Changes to a minibinder against a Rhodospirillales response regulator

The target is a putative two-component response regulator protein from Rhodospirillales.

Target sequence: MKRESTGRRVLVIEDEMMVAMGLEMALEDAGYDVVGPFGRLDQALDAACNERMDVALLDVNVRGEDIFPVADILAARGIPYVFLTGYGRDILPARFGSGRILSKPFQAIQLVAAVRELTA

Starting binder sequence: QMSYEDYYQDVLFPAFHKNKSELKRVYKEKGSLEYTFNYVLGKALAANPEFRKAYEAEVKRRQ

In silico complex, binder last:
């Protein structure tokens, strides 16, 4: 049987279209609704302020800009998030030192597992 | 005027969202995210001459 909808919404911030497309397809196949994907920091800030979501997937670098102001907004809202990074934890400011990351490249099963843990 | 990156973001993301059902079908048929991405890229290039010009210039810069 196909998976049923979870009713959960996942914000996706990713500026590489092929990655963004893969994320959306994997999440929807797992029964999640996707907010976005958005590939610009101004879109991400607006979404973090104004959209309803249960969890966010945040590429650390969006068109050469840092995602951290977006993460600060989500933290203030009590919304869990995961950083997507090709550089590991070392590029995260100290305030995110215990934050969850997924190292690029990652597989769809890793992504979905992380989202499930944070939306449980 | 918008940069290449602005065209890339403002053209490809809407093209993906507009054609999402078709692209999911293409992905299921081909089993390749790269093929599916090139499929939507091709549609966007055909539909937007200014994006096409910016895209071709960027490809040359990366050589």
């Amino acid at each position: 049987m196909k998976r049923e909808s979870t009713g959960r919404r996942v914000l996706v911030i990713e500026d590489e279209m092929m990655v963004a497309m893969g994320l959306e397809m994997a999440l929807e196949d797992a029964g999640y609704d996707v907010v976005g994907p958005f590939g610009r920091l101004d879109q991400a800030l607006d979404a973090a302020c104004n959209e309803r979501m249960d969890v966010a997937l945040l590429d650390v670098n969006v068109r050469g800009e840092d995602i951290f102001p977006v993460a600060d907004i989500l933290a203030a809202r009590g919304i869990p998030y995961v950083f997507l990074t090709g550089y590991g934890r070392d590029i995260l400011p100290a305030r995110f030192g215990s934050g969850r990351i997924l190292s690029k490249p990652f597989q769809a099963i890793q992504l979905v597992a992380a989202v499930r843990e944070l939306t449980a | 005027q918008m940069s290449y990156e602005d065209y890339y973001q403002d053209v490809l993301f809407p093209a993906f969202h507009k054609n999402k059902s078709e692209l999911k079908r293409v992905y299921k048929e081909k089993g390749s995210l790269e093929y599916t991405f090139n499929y939507v890229l091709g549609k966007a290039l055909a539909a937007n001459p200014e994006f096409r010009k910016a895209y071709e210039a960027e490809v040359k810069r990366r050589q």

All structures and outcomes here are computed, by predicting each complex and assessing its interface, and none is measured.

1. The first mutant combines D6K in the binder's first helix with L33F in its second, and predicted affinity falls sharply. In the starting design, D6 forms a salt bridge with target R63, and L33 rests against target M18, M21 and G22. The mutant has no reliable placement on the target. Lysine could repel the arginine, and phenylalanine could crowd a site that fits leucine, but the two effects cannot be separated.

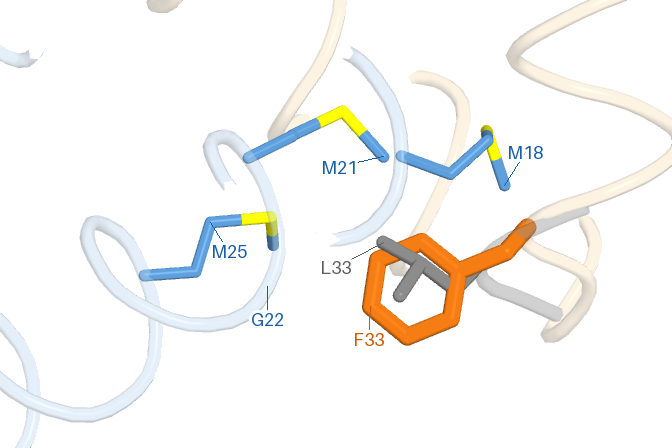
L33F beside target M18, M21, G22 and M25, with the old side chain gray, the new one orange and target residues blue. Here and below, any dashes link polar atoms that lie close in one sampled model; the text goes by what most predictions agree on, which may be fewer bonds.

2. With L12D and F13W in the first helix, the design is expected to be a much weaker binder. L12 and F13 both touch target M17, and F13 also lies against target D15, A20, P37 and G39. The new contacts are uncertain. Aspartate would put a charge against a nonpolar methionine, while tryptophan may be too large for the phenylalanine's site.

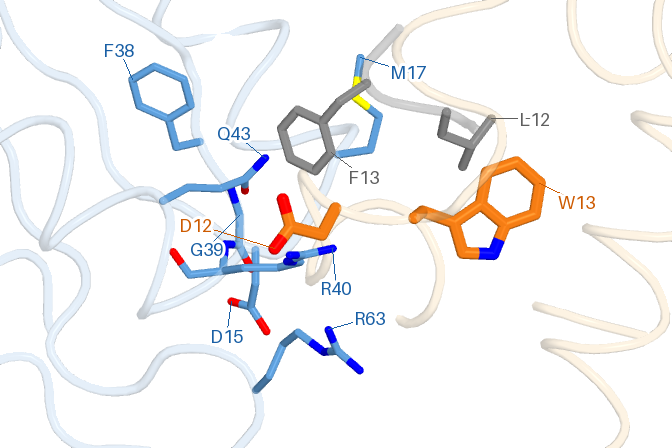
F13W and L12D, laid onto the earlier design's pose, near target D15, M17, F38, G39 and R40.

3. Pairing K24H in the first helix with L33N in the second also makes predicted affinity fall steeply. K24 lies along target M25 and forms a salt bridge with target E28. No dependable complex emerges, but the shorter, mostly neutral histidine is unlikely to keep that bridge, and polar asparagine seems a poor partner for target M18 and M21. The starting design remains the current lead.

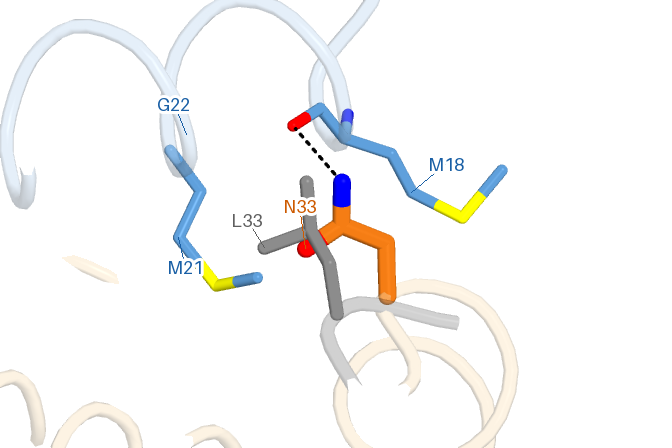
L33N with target M18, M21 and G22.

4. F16Y and K20R lie one turn apart on the first helix, and with them predicted affinity rises greatly. Y16 keeps the ring against target M17, M21 and E24, exchanges target M25 for P37, and adds a hydrogen bond to E24. Where K20 paired with target E24 and E28, R20 keeps the E24 bridge and hydrogen bonds to the backbone of target G36, which binder H17 now also rests against. Both changes plausibly help by adding a hydrogen bond while preserving the side chain's character. Both are carried forward in the current lead.

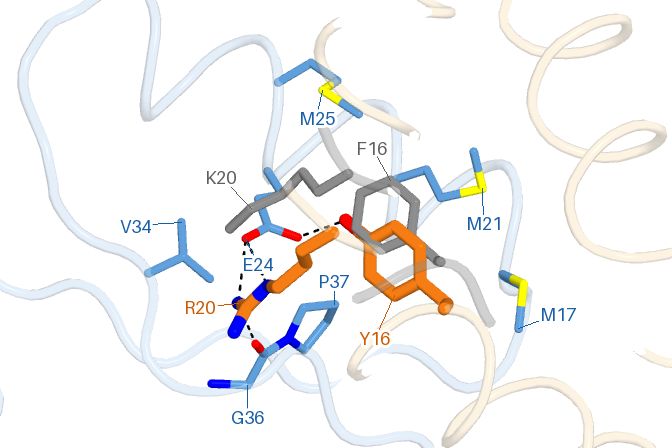
F16Y and K20R among target M17, M21, E24, M25, G36 and P37.

5. The first-helix changes Q9N and L23F give what is expected to be a far weaker binder than the current lead. Q9 hydrogen bonds to the backbone of target D15. Asparagine, one carbon shorter, still touches target R40 and R63 but loses that bond and the contact with target G39. L23 only grazes target M25, and F23 finds no steady partner. Lost reach at position 9 is a plausible cause, and contacts gained by binder E5, F13 and V40 do not compensate.

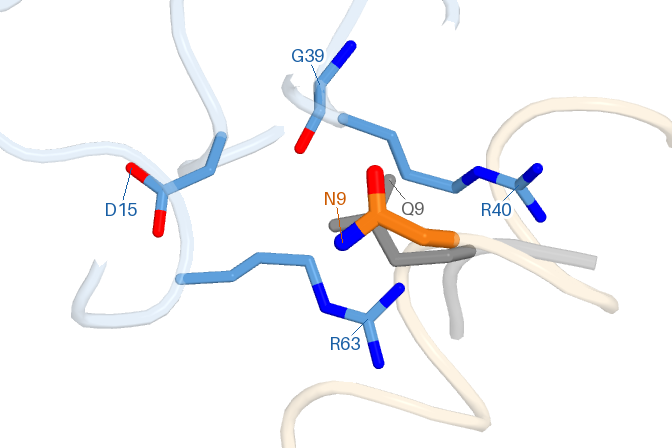
Q9N with target D15, G39, R40 and R63.

6. Predicted affinity falls with H17M in the first helix and V40L in the second. H17 sits against target G36 and P37 and hydrogen bonds to the P37 backbone, whereas methionine, with no side-chain donor, keeps only the G36 contact. L40 merely brushes target M17 and M21. Binder F13 and K24 gain contacts, but Q9 loses its packing against target G39 and R40. The missing hydrogen bond may explain part of the decline.

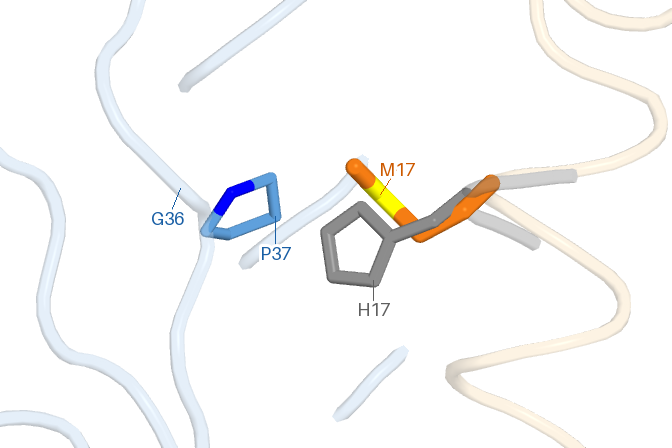
H17M beside target G36 and P37.

7. D10H and Y16V, both in the first helix, bring a large fall in predicted affinity. In the current lead, D10 forms a salt bridge with target R40, and Y16 spans target M17, M21, E24 and P37. The mutant's position is unresolved. Histidine removes the negative charge, and valine has neither the reach nor the hydroxyl of tyrosine, so either change could be costly.

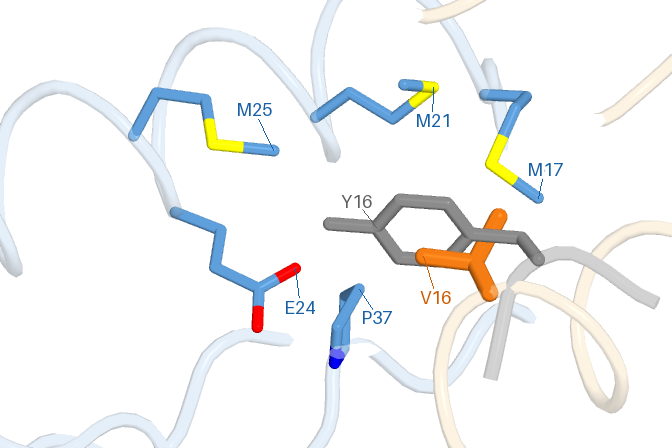
Y16V with target M17, M21, E24, M25 and P37.

8. This mutant has one change in each helix, Y8F, G42A and E56L, and is expected to be a stronger binder. Y8 touches target M17 and hydrogen bonds to its backbone, whereas F8 makes no lasting contact. Binder Q9 now bonds to that backbone and touches target E16, giving up its contacts with target D15, G39 and R40, while binder D6 settles against target R63. Positions 42 and 56 have no steady target contact before or after, though alanine generally favors a helix more than glycine does. The gain could come from the rearrangement or from a steadier fold, and all three changes enter the current lead.

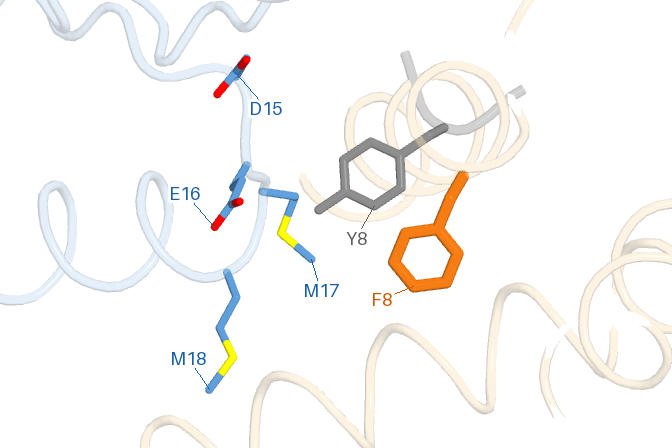
Y8F near target D15, E16, M17 and M18.

9. Predicted affinity falls sharply when the first helix takes A15G and Y16M. Methionine retains the tyrosine's contacts with target M17, M21 and P37, but neither touches nor hydrogen bonds to target E24. Binder Q9 also loses its contact with target E16. This suggests that nonpolar packing alone is insufficient at position 16, although glycine at position 15, outside the interface, may also loosen the helix.

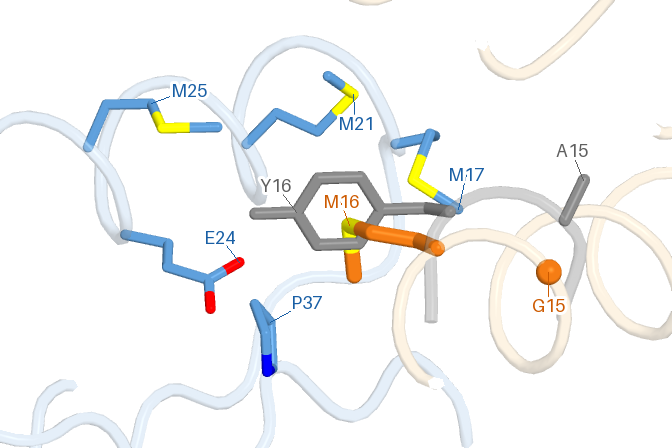
Y16M and A15G with target M17, M21, E24, M25 and P37.

10. A much weaker binder is expected from H17K in the first helix and R52L in the third. The histidine's packing and backbone hydrogen bond at target P37 give way to a lysine that only skims target G36 and P37. Binder Q9 loses its contacts with target E16 and M17, and D6 its packing against target R63. Since neither residue at position 52 engages the target, losing the compact, hydrogen-bonding ring is the more direct explanation.

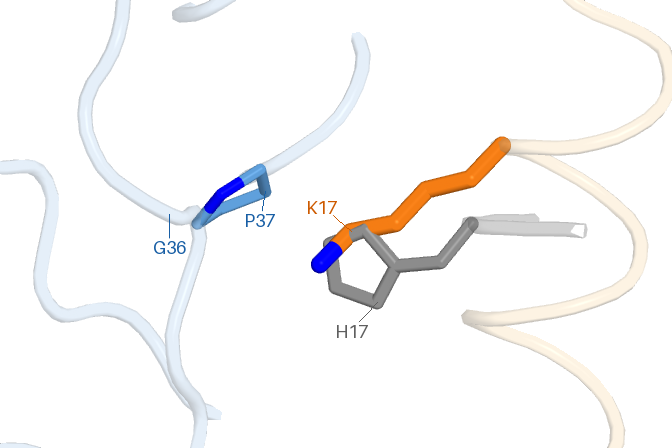
H17K beside target G36 and P37.

11. With Y16N and L23Y in the first helix, predicted affinity falls far below that of the current lead. The mutant cannot be placed with confidence. Asparagine can form hydrogen bonds, but it is probably too short to reach target E24 while covering target M17, M21 and P37. L23 makes only glancing contact with target M25, and the effect of a bulkier ring there is unknown.

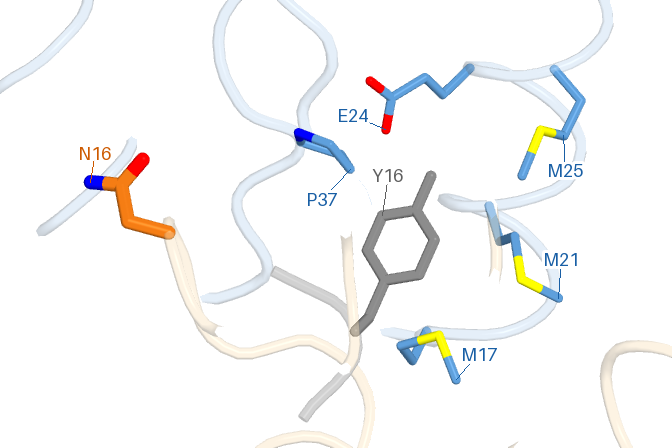
Y16N, laid onto the earlier design's pose, with target M17, M21, E24, M25 and P37.

12. L12Y in the first helix and F37V in the second are expected to make a far weaker binder. L12 and F37 meet target M17 from different helices, and F37 also covers target M18. The prediction gives no trustworthy new contacts. Enlarging one side chain while shrinking the other may spoil the fit around these methionines, even though valine is still nonpolar.

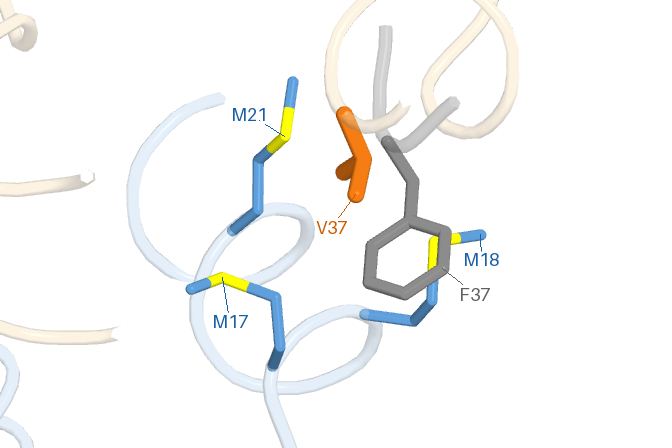
F37V with target M17, M18 and M21.

13. Combining L12P in the first helix with V40L in the second makes predicted affinity fall steeply. Both positions touch target M17 before and after, so their own contacts do not explain the result. The losses lie nearby, where binder Q9 lets go of target E16 and the M17 backbone, and D6 no longer rests against target R63. Proline lacks the backbone hydrogen that a helix needs, and it probably distorts this stretch.

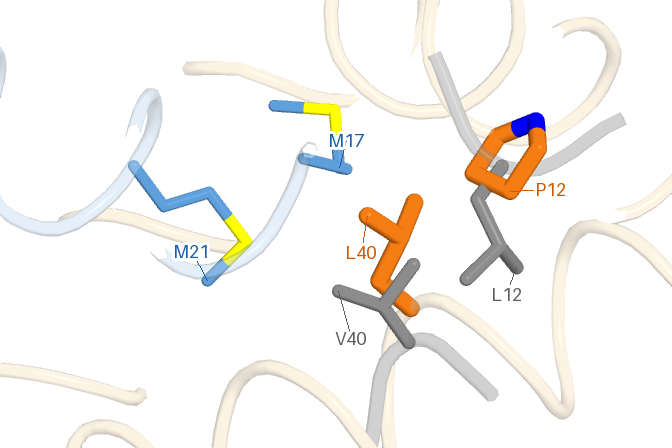
L12P and V40L near target M17 and M21.

14. For D10Q and F13Y in the first helix, the fall in predicted affinity is again large. In the current lead, D10 forms a salt bridge with target R63, which neutral glutamine hardly reaches. Y13 gains a hydrogen bond to the backbone of target E14 and touches P37, but loses the phenylalanine's contacts with target E16 and F38. Binder Y16 also loses its packing against target E24. The lost bridge, a shifted ring or both apparently outweigh the new hydrogen bond.

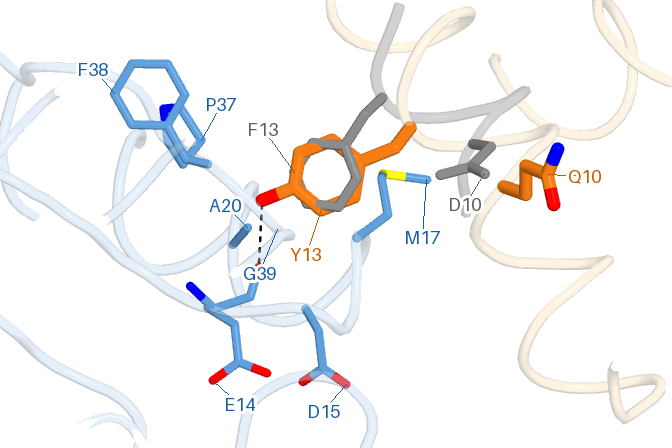
F13Y and D10Q with target E14, D15, M17, A20, P37, F38 and G39.

15. The mutant with F13L and Y27D, both in the first helix, is expected to be a much weaker binder. F13 fills a broad site formed by target D15, E16, M17, A20, F38 and G39, while Y27 lies against target M25. How the mutant would sit is unclear. Leucine may underfill the ring's site, and aspartate would replace a packing surface with negative charge beside a target helix that carries E24, E28 and D29.

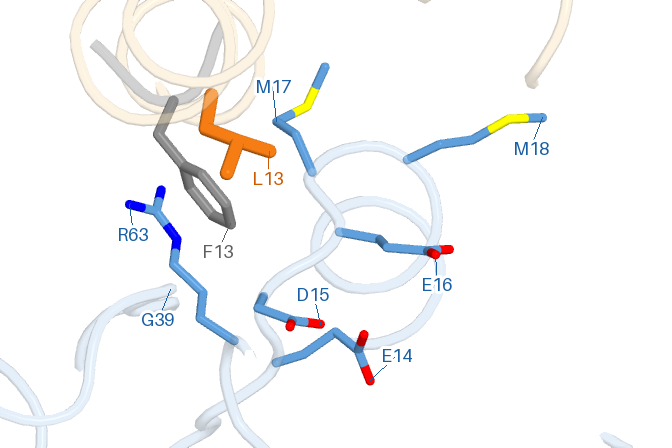
F13L, laid onto the earlier design's pose, near target E14, D15, E16, M17 and G39.

16. D10R and K28E reverse two charges on the first helix, and predicted affinity falls sharply. Position 10 loses its salt bridge with target R63 and now presses a positive charge against target R40. Packing is also lost between binder D6 and target R63, and between binder F13 and target F38. K28E removes a like-charge pairing with target K2 but forms no steady contact, so any relief there seems too small to offset the reversal at position 10.

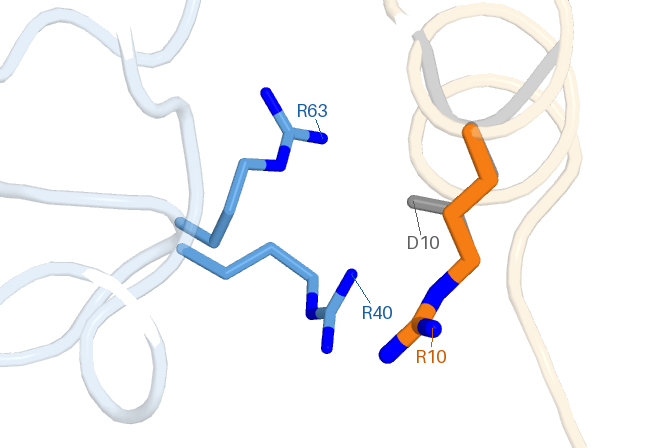
D10R with target R40 and R63.

17. With Y4F in the first helix and V40L in the second, predicted affinity rises. Neither ring at position 4 makes steady target contact, and L40 touches target M17 just as valine did. Elsewhere, binder H17 gains packing against target G36, and binder K24 against target E24, which may reflect a slightly closer fit. The changed residues' own contacts do not explain the gain, and since V40L also appears in mutants 6 and 13, both predicted to be weaker, it cannot be credited alone. Both changes are kept.

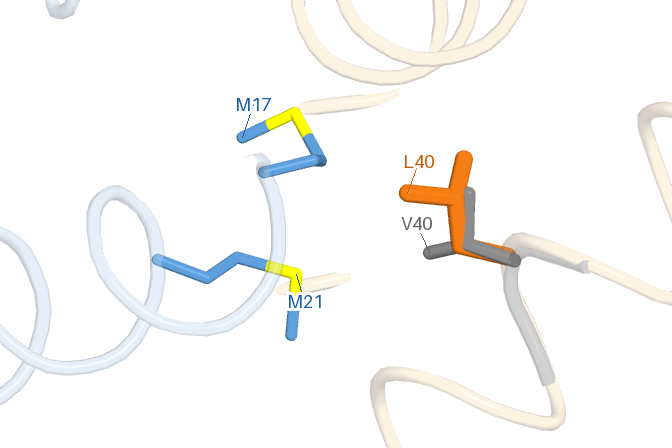
V40L beside target M17 and M21.

The best design overall is mutant 17, which carries Y4F, Y8F, F16Y, K20R, V40L, G42A and E56L. Its interface is predicted with confidence, and it is expected to be a far stronger binder than the starting design.

Final binder sequence: QMSFEDYFQDVLFPAYHKNRSELKRVYKEKGSLEYTFNYLLAKALAANPEFRKAYLAEVKRRQ

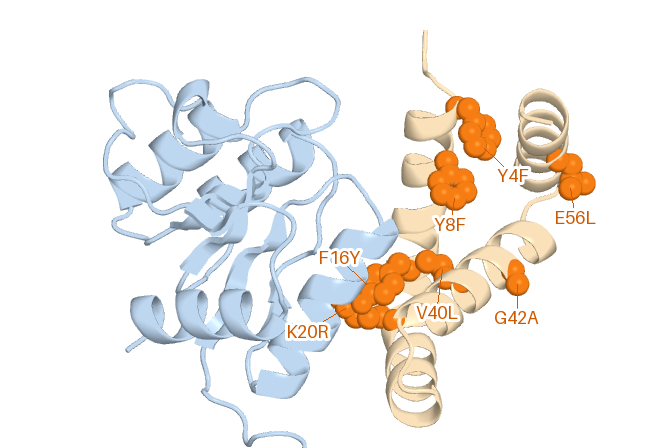
The whole final complex, with the target pale blue, the binder pale orange and the side chains that differ from the start as orange spheres.

The predictions favor a binder that covers the target's methionine-rich helix with well-fitted, largely nonpolar side chains. Binder L12, L33, T36, F37 and L40 surround target M17, M18 and M21, and binder Y27 covers target M25. At the center, the favored residues are a phenylalanine at position 13, reaching from target M17 to the P37 to G39 loop, and a tyrosine at position 16, whose ring packs while its hydroxyl can bond to target E24.

Around this core, the predictions favor polar side chains of suitable length and charge. Binder Q9, H17 and R20 hydrogen bond to the target's backbone, acidic D6 and D10 pair with target R63, and basic R20 and K24 meet the acidic patch at target E24 and E28.

The predictions argue against positive charge at binder positions 6 and 10, smaller or nonaromatic residues at 13, 16 and 37, and larger rings at 13. They also disfavor shortening Q9, replacing L12, H17, K24 or L33 with the residues tried, and putting proline or glycine in the first helix. Because every mutant carries more than one change, each preference is an inference from combinations.